The binder covered a largely helical surface on its target, the antitoxin Xre/MbcA/ParS-like toxin-binding domain-containing protein from Rhodoferax. Nonpolar side chains from several helices made up much of the patch, with a more polar stretch of strand and loop alongside. Everything said here about structure and binding comes from computed predictions, not measurements.

Target sequence: MQQLVPPSVPPFAMQLPGLSMAGAILRQMTWAGHAAPRSTAGWQDDQQFVALMNAYRSSGGLARAQEVLALFVRRGGPDVATLARWVVQRDVLSFDWHTDSWMPLFQFDPTDMHPLPQLRPVLAELAGVYSAWELAEWFTEPNAWLHGATPADQLGCDAAGVLDAARADRFVANG

Starting minibinder, 64 residues: MVSRRQLLRALAGPDLSTRIVLALLAEHARKNRHRRSPASVEADEEVVREALGEAAETVIEFMR

Backbone model:
Amino acid sequence: MQQLVPPSVPPFAMQLPGLSMAGAILRQMTWAGHAAPRSTAGWQDDQQFVALMNAYRSSGGLARAQEVLALFVRRGGPDVATLARWVVQRDVLSFDWHTDSWMPLFQFDPTDMHPLPQLRPVLAELAGVYSAWELAEWFTEPNAWLHGATPADQLGCDAAGVLDAARADRFVANG
Amino acid sequence: MVSRRQLLRALAGPDLSTRIVLALLAEHARKNRHRRSPASVEADEEVVREALGEAAETVIEFMR
């Protein structure tokens, strides 16, 4: 499996030329603006992220926002303003871990890096009932409406099924 | 002229993903301000206003 991300699953430390200034700004923003106390279960938070990262491996993995932008450049995709608009409008799935915004790569068409069009209705169904982290987990969890398959693996081939699963789980969550 | 410190202050919202992508946008826009088309300027400013409302003006000034 090639060309969705670098051939190996690189550490997030794979650096993007020209974005180091943005990285410095993001570090300052995180240190200066954080107010949340560190969890006494900080090791469990890391464990949860590792589990999520592993769960996404079969559908293309995770990338930080700056790594997604590098893929945009390499593949002739859209620009930073377009990615920012998608994040602002909740048209793409992203979640926070430590100082980074992480994006599952299954949601992007690898040829032009646009979000799969069938993604938007699924996000719209669940945005009111799940946090970004919970939504990221939902896409990796075996789903009874999908006969045990995960939404991330099925979105490309059974968009209607994934939407039905989202509607069912929204109904249950609203209880 | 708006400094990076002022930019960071204007972006000090609770949603880290939005803060990250707006910081990336603002730095890219400022770095390339001498070659930006009017359409690109308008698009960038629209994104910032949508995300930040009244706080957008400091970020927009940084981008100019």

The binder's second helix supplied most of the interface. Its L16, S17 and I20 met the target around D96 to S101, while its V21, L24 and L25 lay against the target's helices. Binder helix 3 added contacts from target A84 to Q89. Each round tested a binder mutation against the parent, meaning the best design up to that point.

## Round 1: position 19

Predicted binding was severely impaired by R to E at position 19. In the parent, this helix 2 arginine lay against target M29, but the mutant could not be placed reliably on the target. Arginine's long side chain can cover a methionine, and the shorter, oppositely charged glutamate probably made a poor substitute.

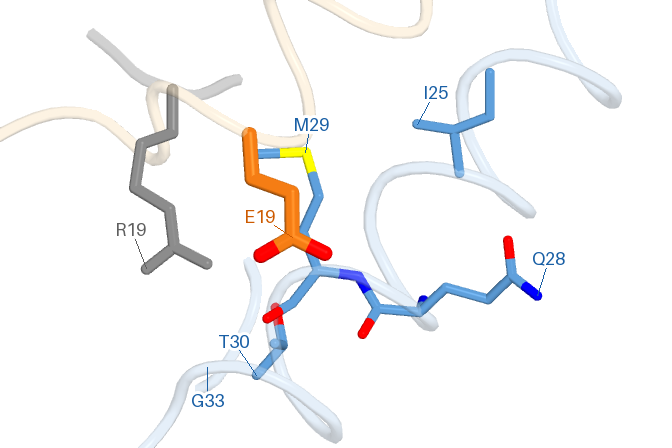
R to E at position 19, overlaid on the parent's pose, with the old side chain gray, the new one orange and target residues including Q28 and M29 blue. In every panel, a dashed line is a polar contact in that particular model; only those that persist from model to model count as bonds in the text.

## Round 2: position 47

With V to E at position 47, the binder was predicted to fall far short of the parent. The valine, on helix 3, had rested on target A84 and R85, and no dependable complex emerged with glutamate. A nearby arginine might suggest a salt bridge, but burying a carboxylate against alanine likely cost more than any pairing returned.

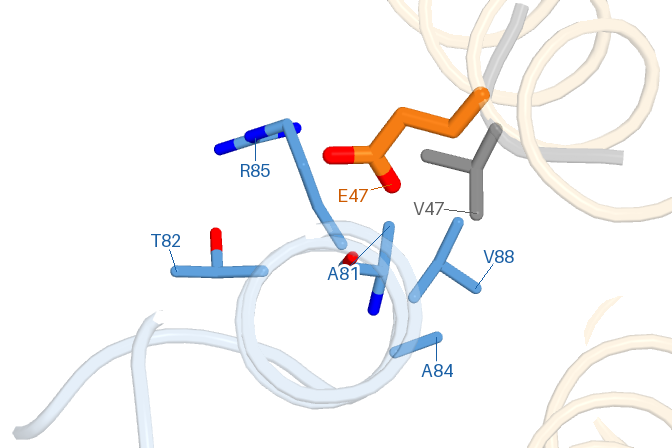
V to E at position 47, overlaid on the parent's pose near target A84, R85 and V88.

## Round 3: position 47

Computed affinity dropped sharply relative to the parent following V to K at position 47. The valine's packing on target A84 and R85 again gave way to an uncertain placement. Lysine may have repelled R85, but since both charges fared badly, the simpler inference was that this spot needed a nonpolar group.

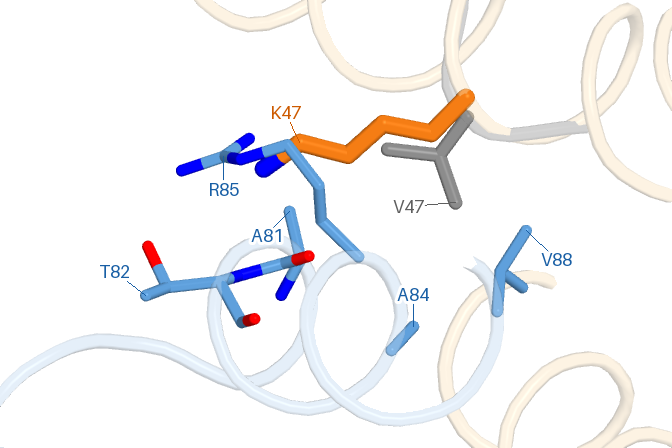
V to K at position 47, overlaid on the parent's pose near target A81, A84 and R85.

## Round 4: position 20

Predicted binding after I to Y at position 20: greatly reduced. The isoleucine had nestled among target L26, D100 and S101, whereas the tyrosine mutant had no convincing bound arrangement. A large, rigid ring probably did not match the shape of that space.

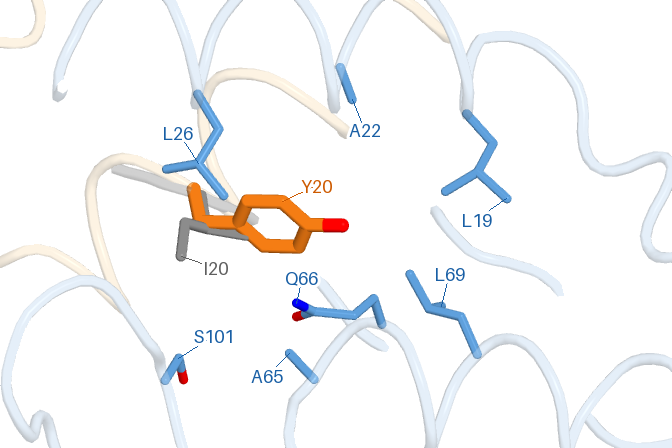
I to Y at position 20, with target A22, L26, A65 and S101.

## Round 5: position 18

Modelled binding suffered badly under T to F at position 18. The threonine had only grazed target V87 and V88, and with phenylalanine the binder's position became uncertain. Light contact with two valines can look like a vacancy, but there may have been no room for a ring.

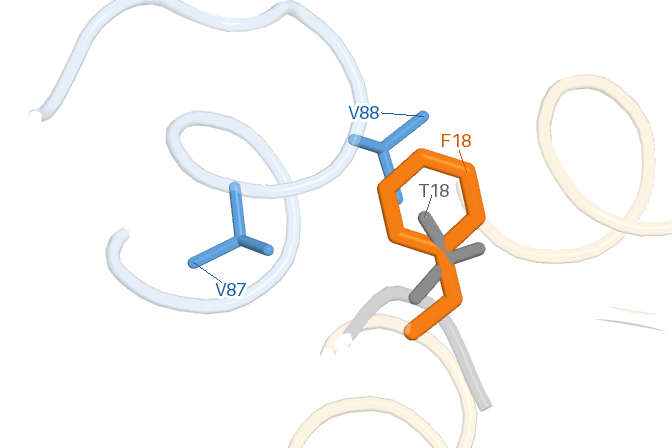
T to F at position 18, beside target V87 and V88.

## Round 6: position 18

Carrying T to M at position 18, the binder underperformed the parent in the prediction. Methionine turned the threonine's glancing contact into real packing on target V88, so the contacts alone did not explain the loss. Perhaps extra bulk was unwelcome here, with a flexible chain easier to accommodate than a ring.

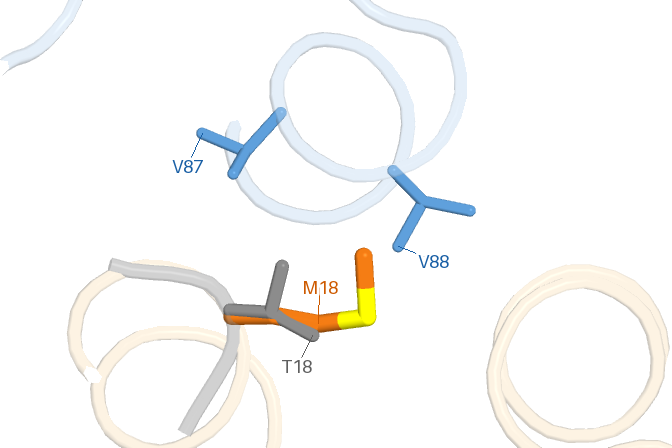
T to M at position 18, beside target V87 and V88.

## Round 7: position 16

Expected affinity fell below the parent's following L to F at position 16. The leucine had lain against target D96 and T99, and phenylalanine kept both while reaching D100. Covering more of an acidic surface with a nonpolar ring may have displaced water without replacing its hydrogen bonds.

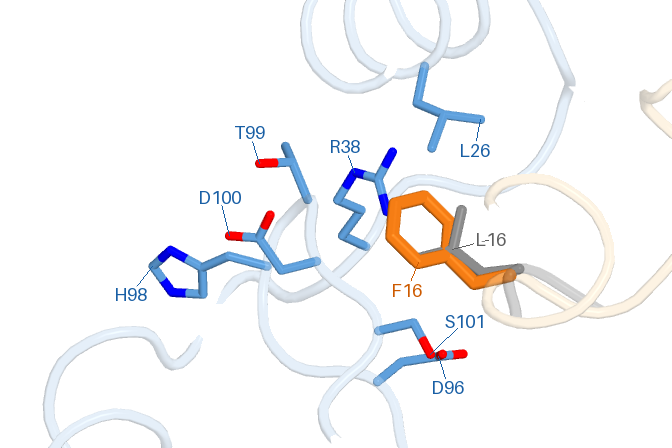
L to F at position 16, with target D96, T99 and D100.

## Round 8: position 20

Computed binding after I to L at position 20: much weaker. Where isoleucine had fitted against target L26, D100 and S101, its isomer yielded no trustworthy complex. The two differ in where the side chain branches, which suggested that this site depended on shape as well as hydrophobicity.

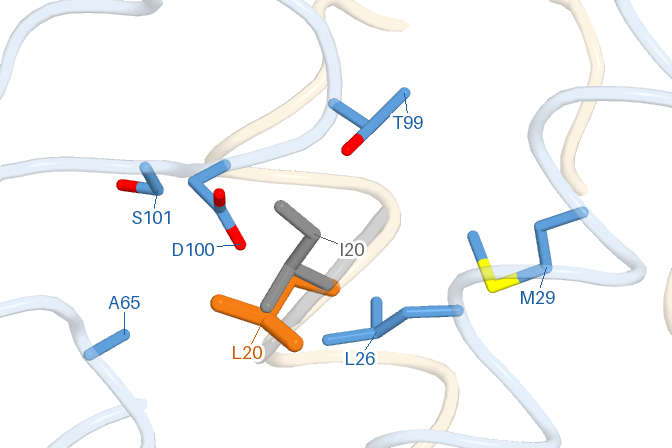
I to L at position 20, with target L26, D100 and S101.

## Round 9: position 50

Predicted binding was essentially preserved under E to D at position 50. The helix 3 glutamate had packed against target V88 and Q89 and hydrogen-bonded to Q89, while the shorter aspartate hardly reached either. That bond apparently contributed little, as is common where water competes for the same groups. Without a gain, the parent kept E50.

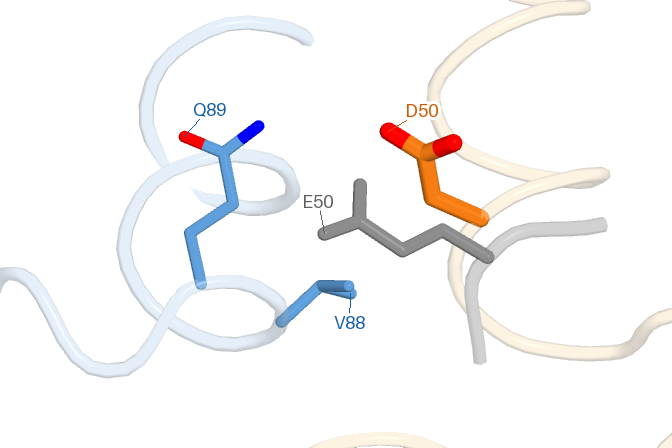
E to D at position 50, beside target V88 and Q89.

## Round 10: position 47

With V to Y at position 47, the modelled binder trailed the parent by a wide margin. No reliable binding mode replaced the valine's fit on target A84 and R85. Tyrosine is uncharged, so its bulk or its polar hydroxyl was the likelier problem against this helix.

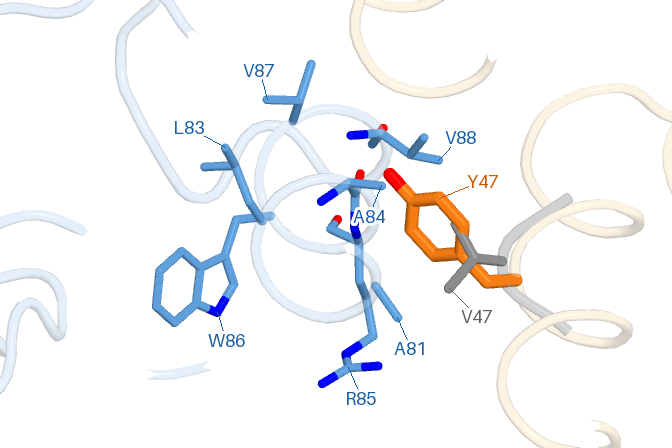
V to Y at position 47, overlaid on the parent's pose near target A84, R85 and V88.

## Round 11: position 24

Predicted affinity rose above the parent's following L to M at position 24. The helix 2 leucine had touched target A22 and L69, whereas methionine kept A22 and exchanged L69 for A65 and Q66. Its longer, unbranched chain plausibly settled between these target helices more comfortably than a forked leucine. This mutant became the parent.

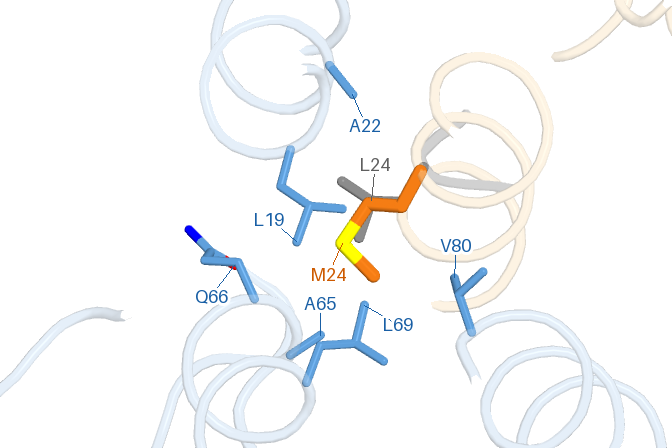
L to M at position 24, with target A22, A65, Q66 and L69.

## Round 12: position 47

Modelled binding after V to L at position 47: improved. Leucine retained the valine's contacts with target A84 and R85 and extended to V88, while binder L25 gained packing on target A84. A little more aliphatic reach seemed to suit a surface where charges and a ring had fared poorly. The new parent carried both M24 and L47.

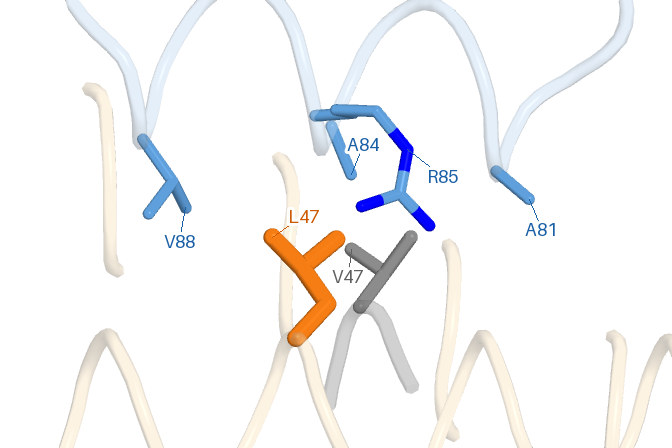
V to L at position 47, with target A84, R85 and V88.

## Round 13: position 20

Binding was predicted to be heavily impaired by I to E at position 20. Glutamate replaced the packing on target L26, D100 and S101 with hydrogen bonds to the side chain and backbone of S101. Elsewhere, binder L16 gained a backbone hydrogen bond to target D96, and binder E50 lost its bond to target Q89. The new bonds probably could not repay the loss of a fitted nonpolar group and the cost of a charge near the target's aspartates.

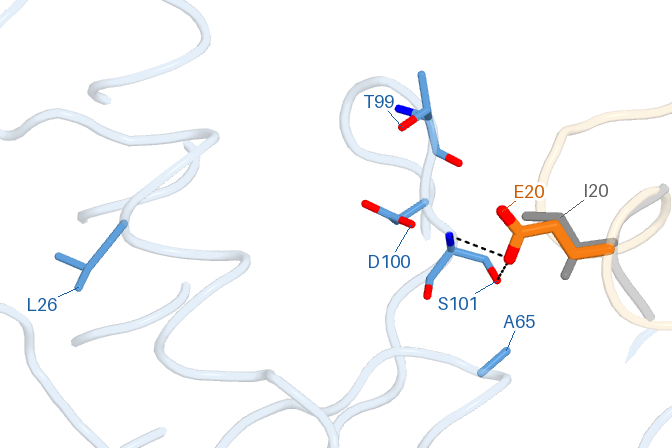
I to E at position 20, with target L26, D100 and S101.

## Round 14: position 44

With D to F at position 44, the binder was computed to do far worse than the parent. The helix 3 aspartate had only brushed target A81, yet the mutant lacked any well-defined placement. So faint a contact did not account for the drop, although the ring may have crowded the target helix.

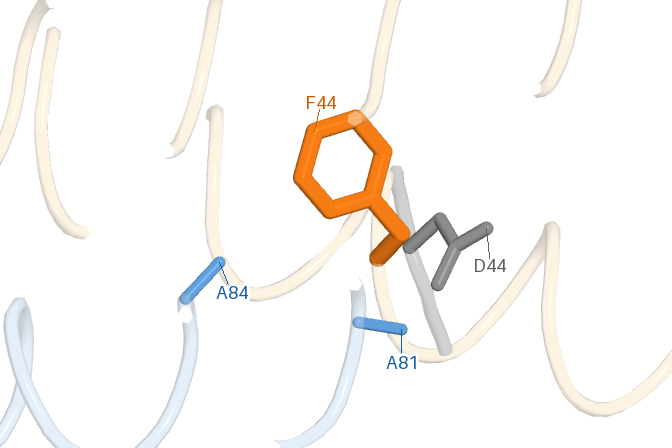
D to F at position 44, overlaid on the parent's pose near target A81 and A84.

## Round 15: position 22

Expected affinity decreased steeply from the parent's following L to V at position 22. Leucine had skimmed target A84 and V88, and valine skimmed only V88. Binder M24 also lost target A22 and picked up V80. The smaller valine, which is less favorable in helices, may have changed how helix 2 was seated.

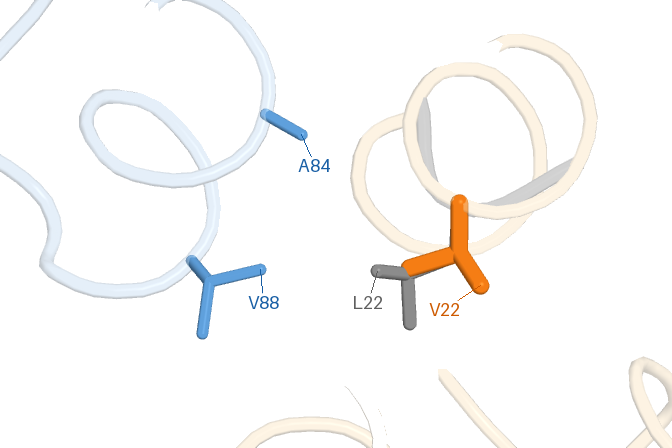
L to V at position 22, beside target A84 and V88.

## Round 16: position 16

Predicted binding after L to F at position 16, now alongside M24 and L47: strongly reduced. In this parent, leucine already touched target D96, T99 and D100, so phenylalanine found no new partner. Binder M24 gained contact with target V80, and binder A43 a backbone hydrogen bond to target R85. These gains did not explain the loss, but hinted that the ring shifted the binder.

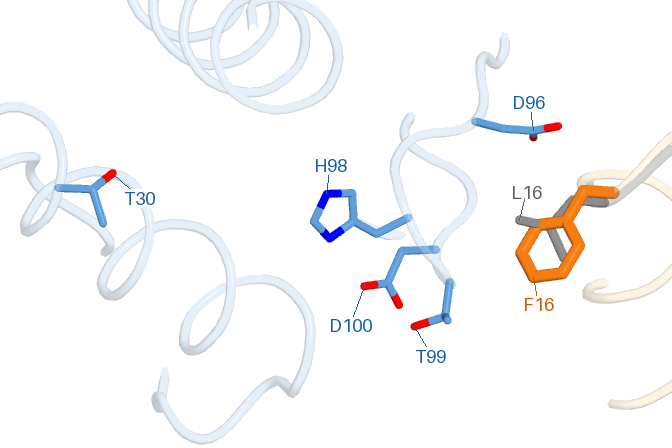
L to F at position 16, with target D96, H98, T99 and D100.

## Round 17: position 17

Computed binding was badly impaired under S to E at position 17. The parent's serine hydrogen-bonded to target S94, D96 and S101, and the mutant gave no credible docked structure. Glutamate was probably too long for that polar niche, and it put a negative charge beside D96 where a hydroxyl could donate a hydrogen bond.

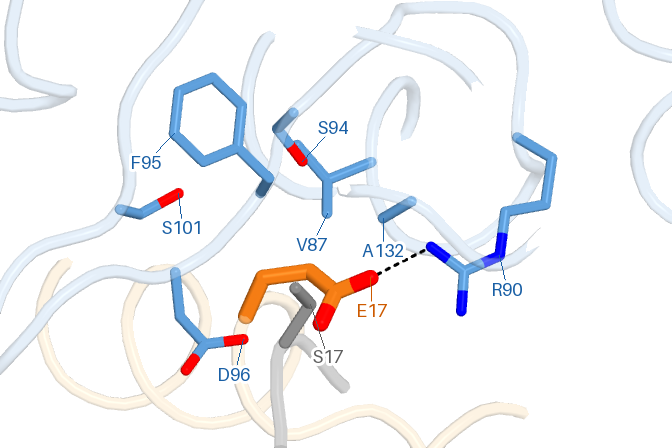
S to E at position 17, with target S94, D96 and S101.

## Round 18: position 43

With A to W at position 43, the binder was predicted to underperform the parent. Alanine had scarcely met target R85, whereas the tryptophan residue packed against it and formed a backbone hydrogen bond to it. Indole often pairs well with arginine, so these contacts left the decline unexplained. The mutation was not kept.

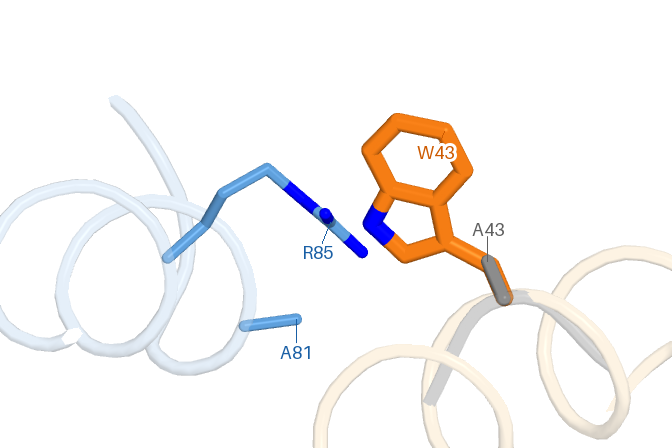
A to W at position 43, with the parent overlaid on the new pose near target A81 and R85.

## The best design and its lessons

The best design combined L to M at position 24 with V to L at position 47. It was predicted to bind far better than the starting design, and its interface was modelled with confidence.

Final sequence: MVSRRQLLRALAGPDLSTRIVLAMLAEHARKNRHRRSPASVEADEELVREALGEAAETVIEFMR

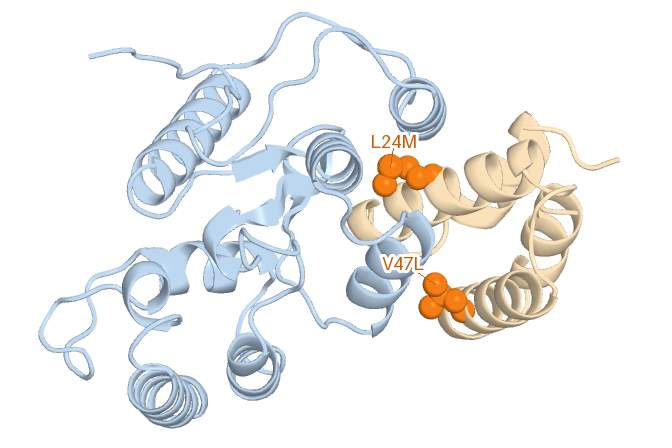
The whole final complex, with the target pale blue, the binder pale orange and the mutated side chains M24 and L47 as orange spheres.

The predictions favored closely fitted, nonaromatic hydrophobic side chains against the target's helices. On binder helix 2, these were M24 against target A22, A65 and Q66, and V21 and L25 along the target helix running through V80 to V87. On binder helix 3, leucine was preferred at position 47, spanning target A84, R85 and V88, while position 50 accepted either acid.

Near the target's polar strand and loop, the models favored a binder with leucine at 16, a small hydrogen-bonding serine at 17 and isoleucine at 20. They also supported keeping binder R19 against target M29, and binder L22 despite its light contact. They argued against glutamate at binder positions 17, 19 and 20, either charge at 47, extra bulk at 18, and aromatic rings at 16, 20, 43, 44 and 47.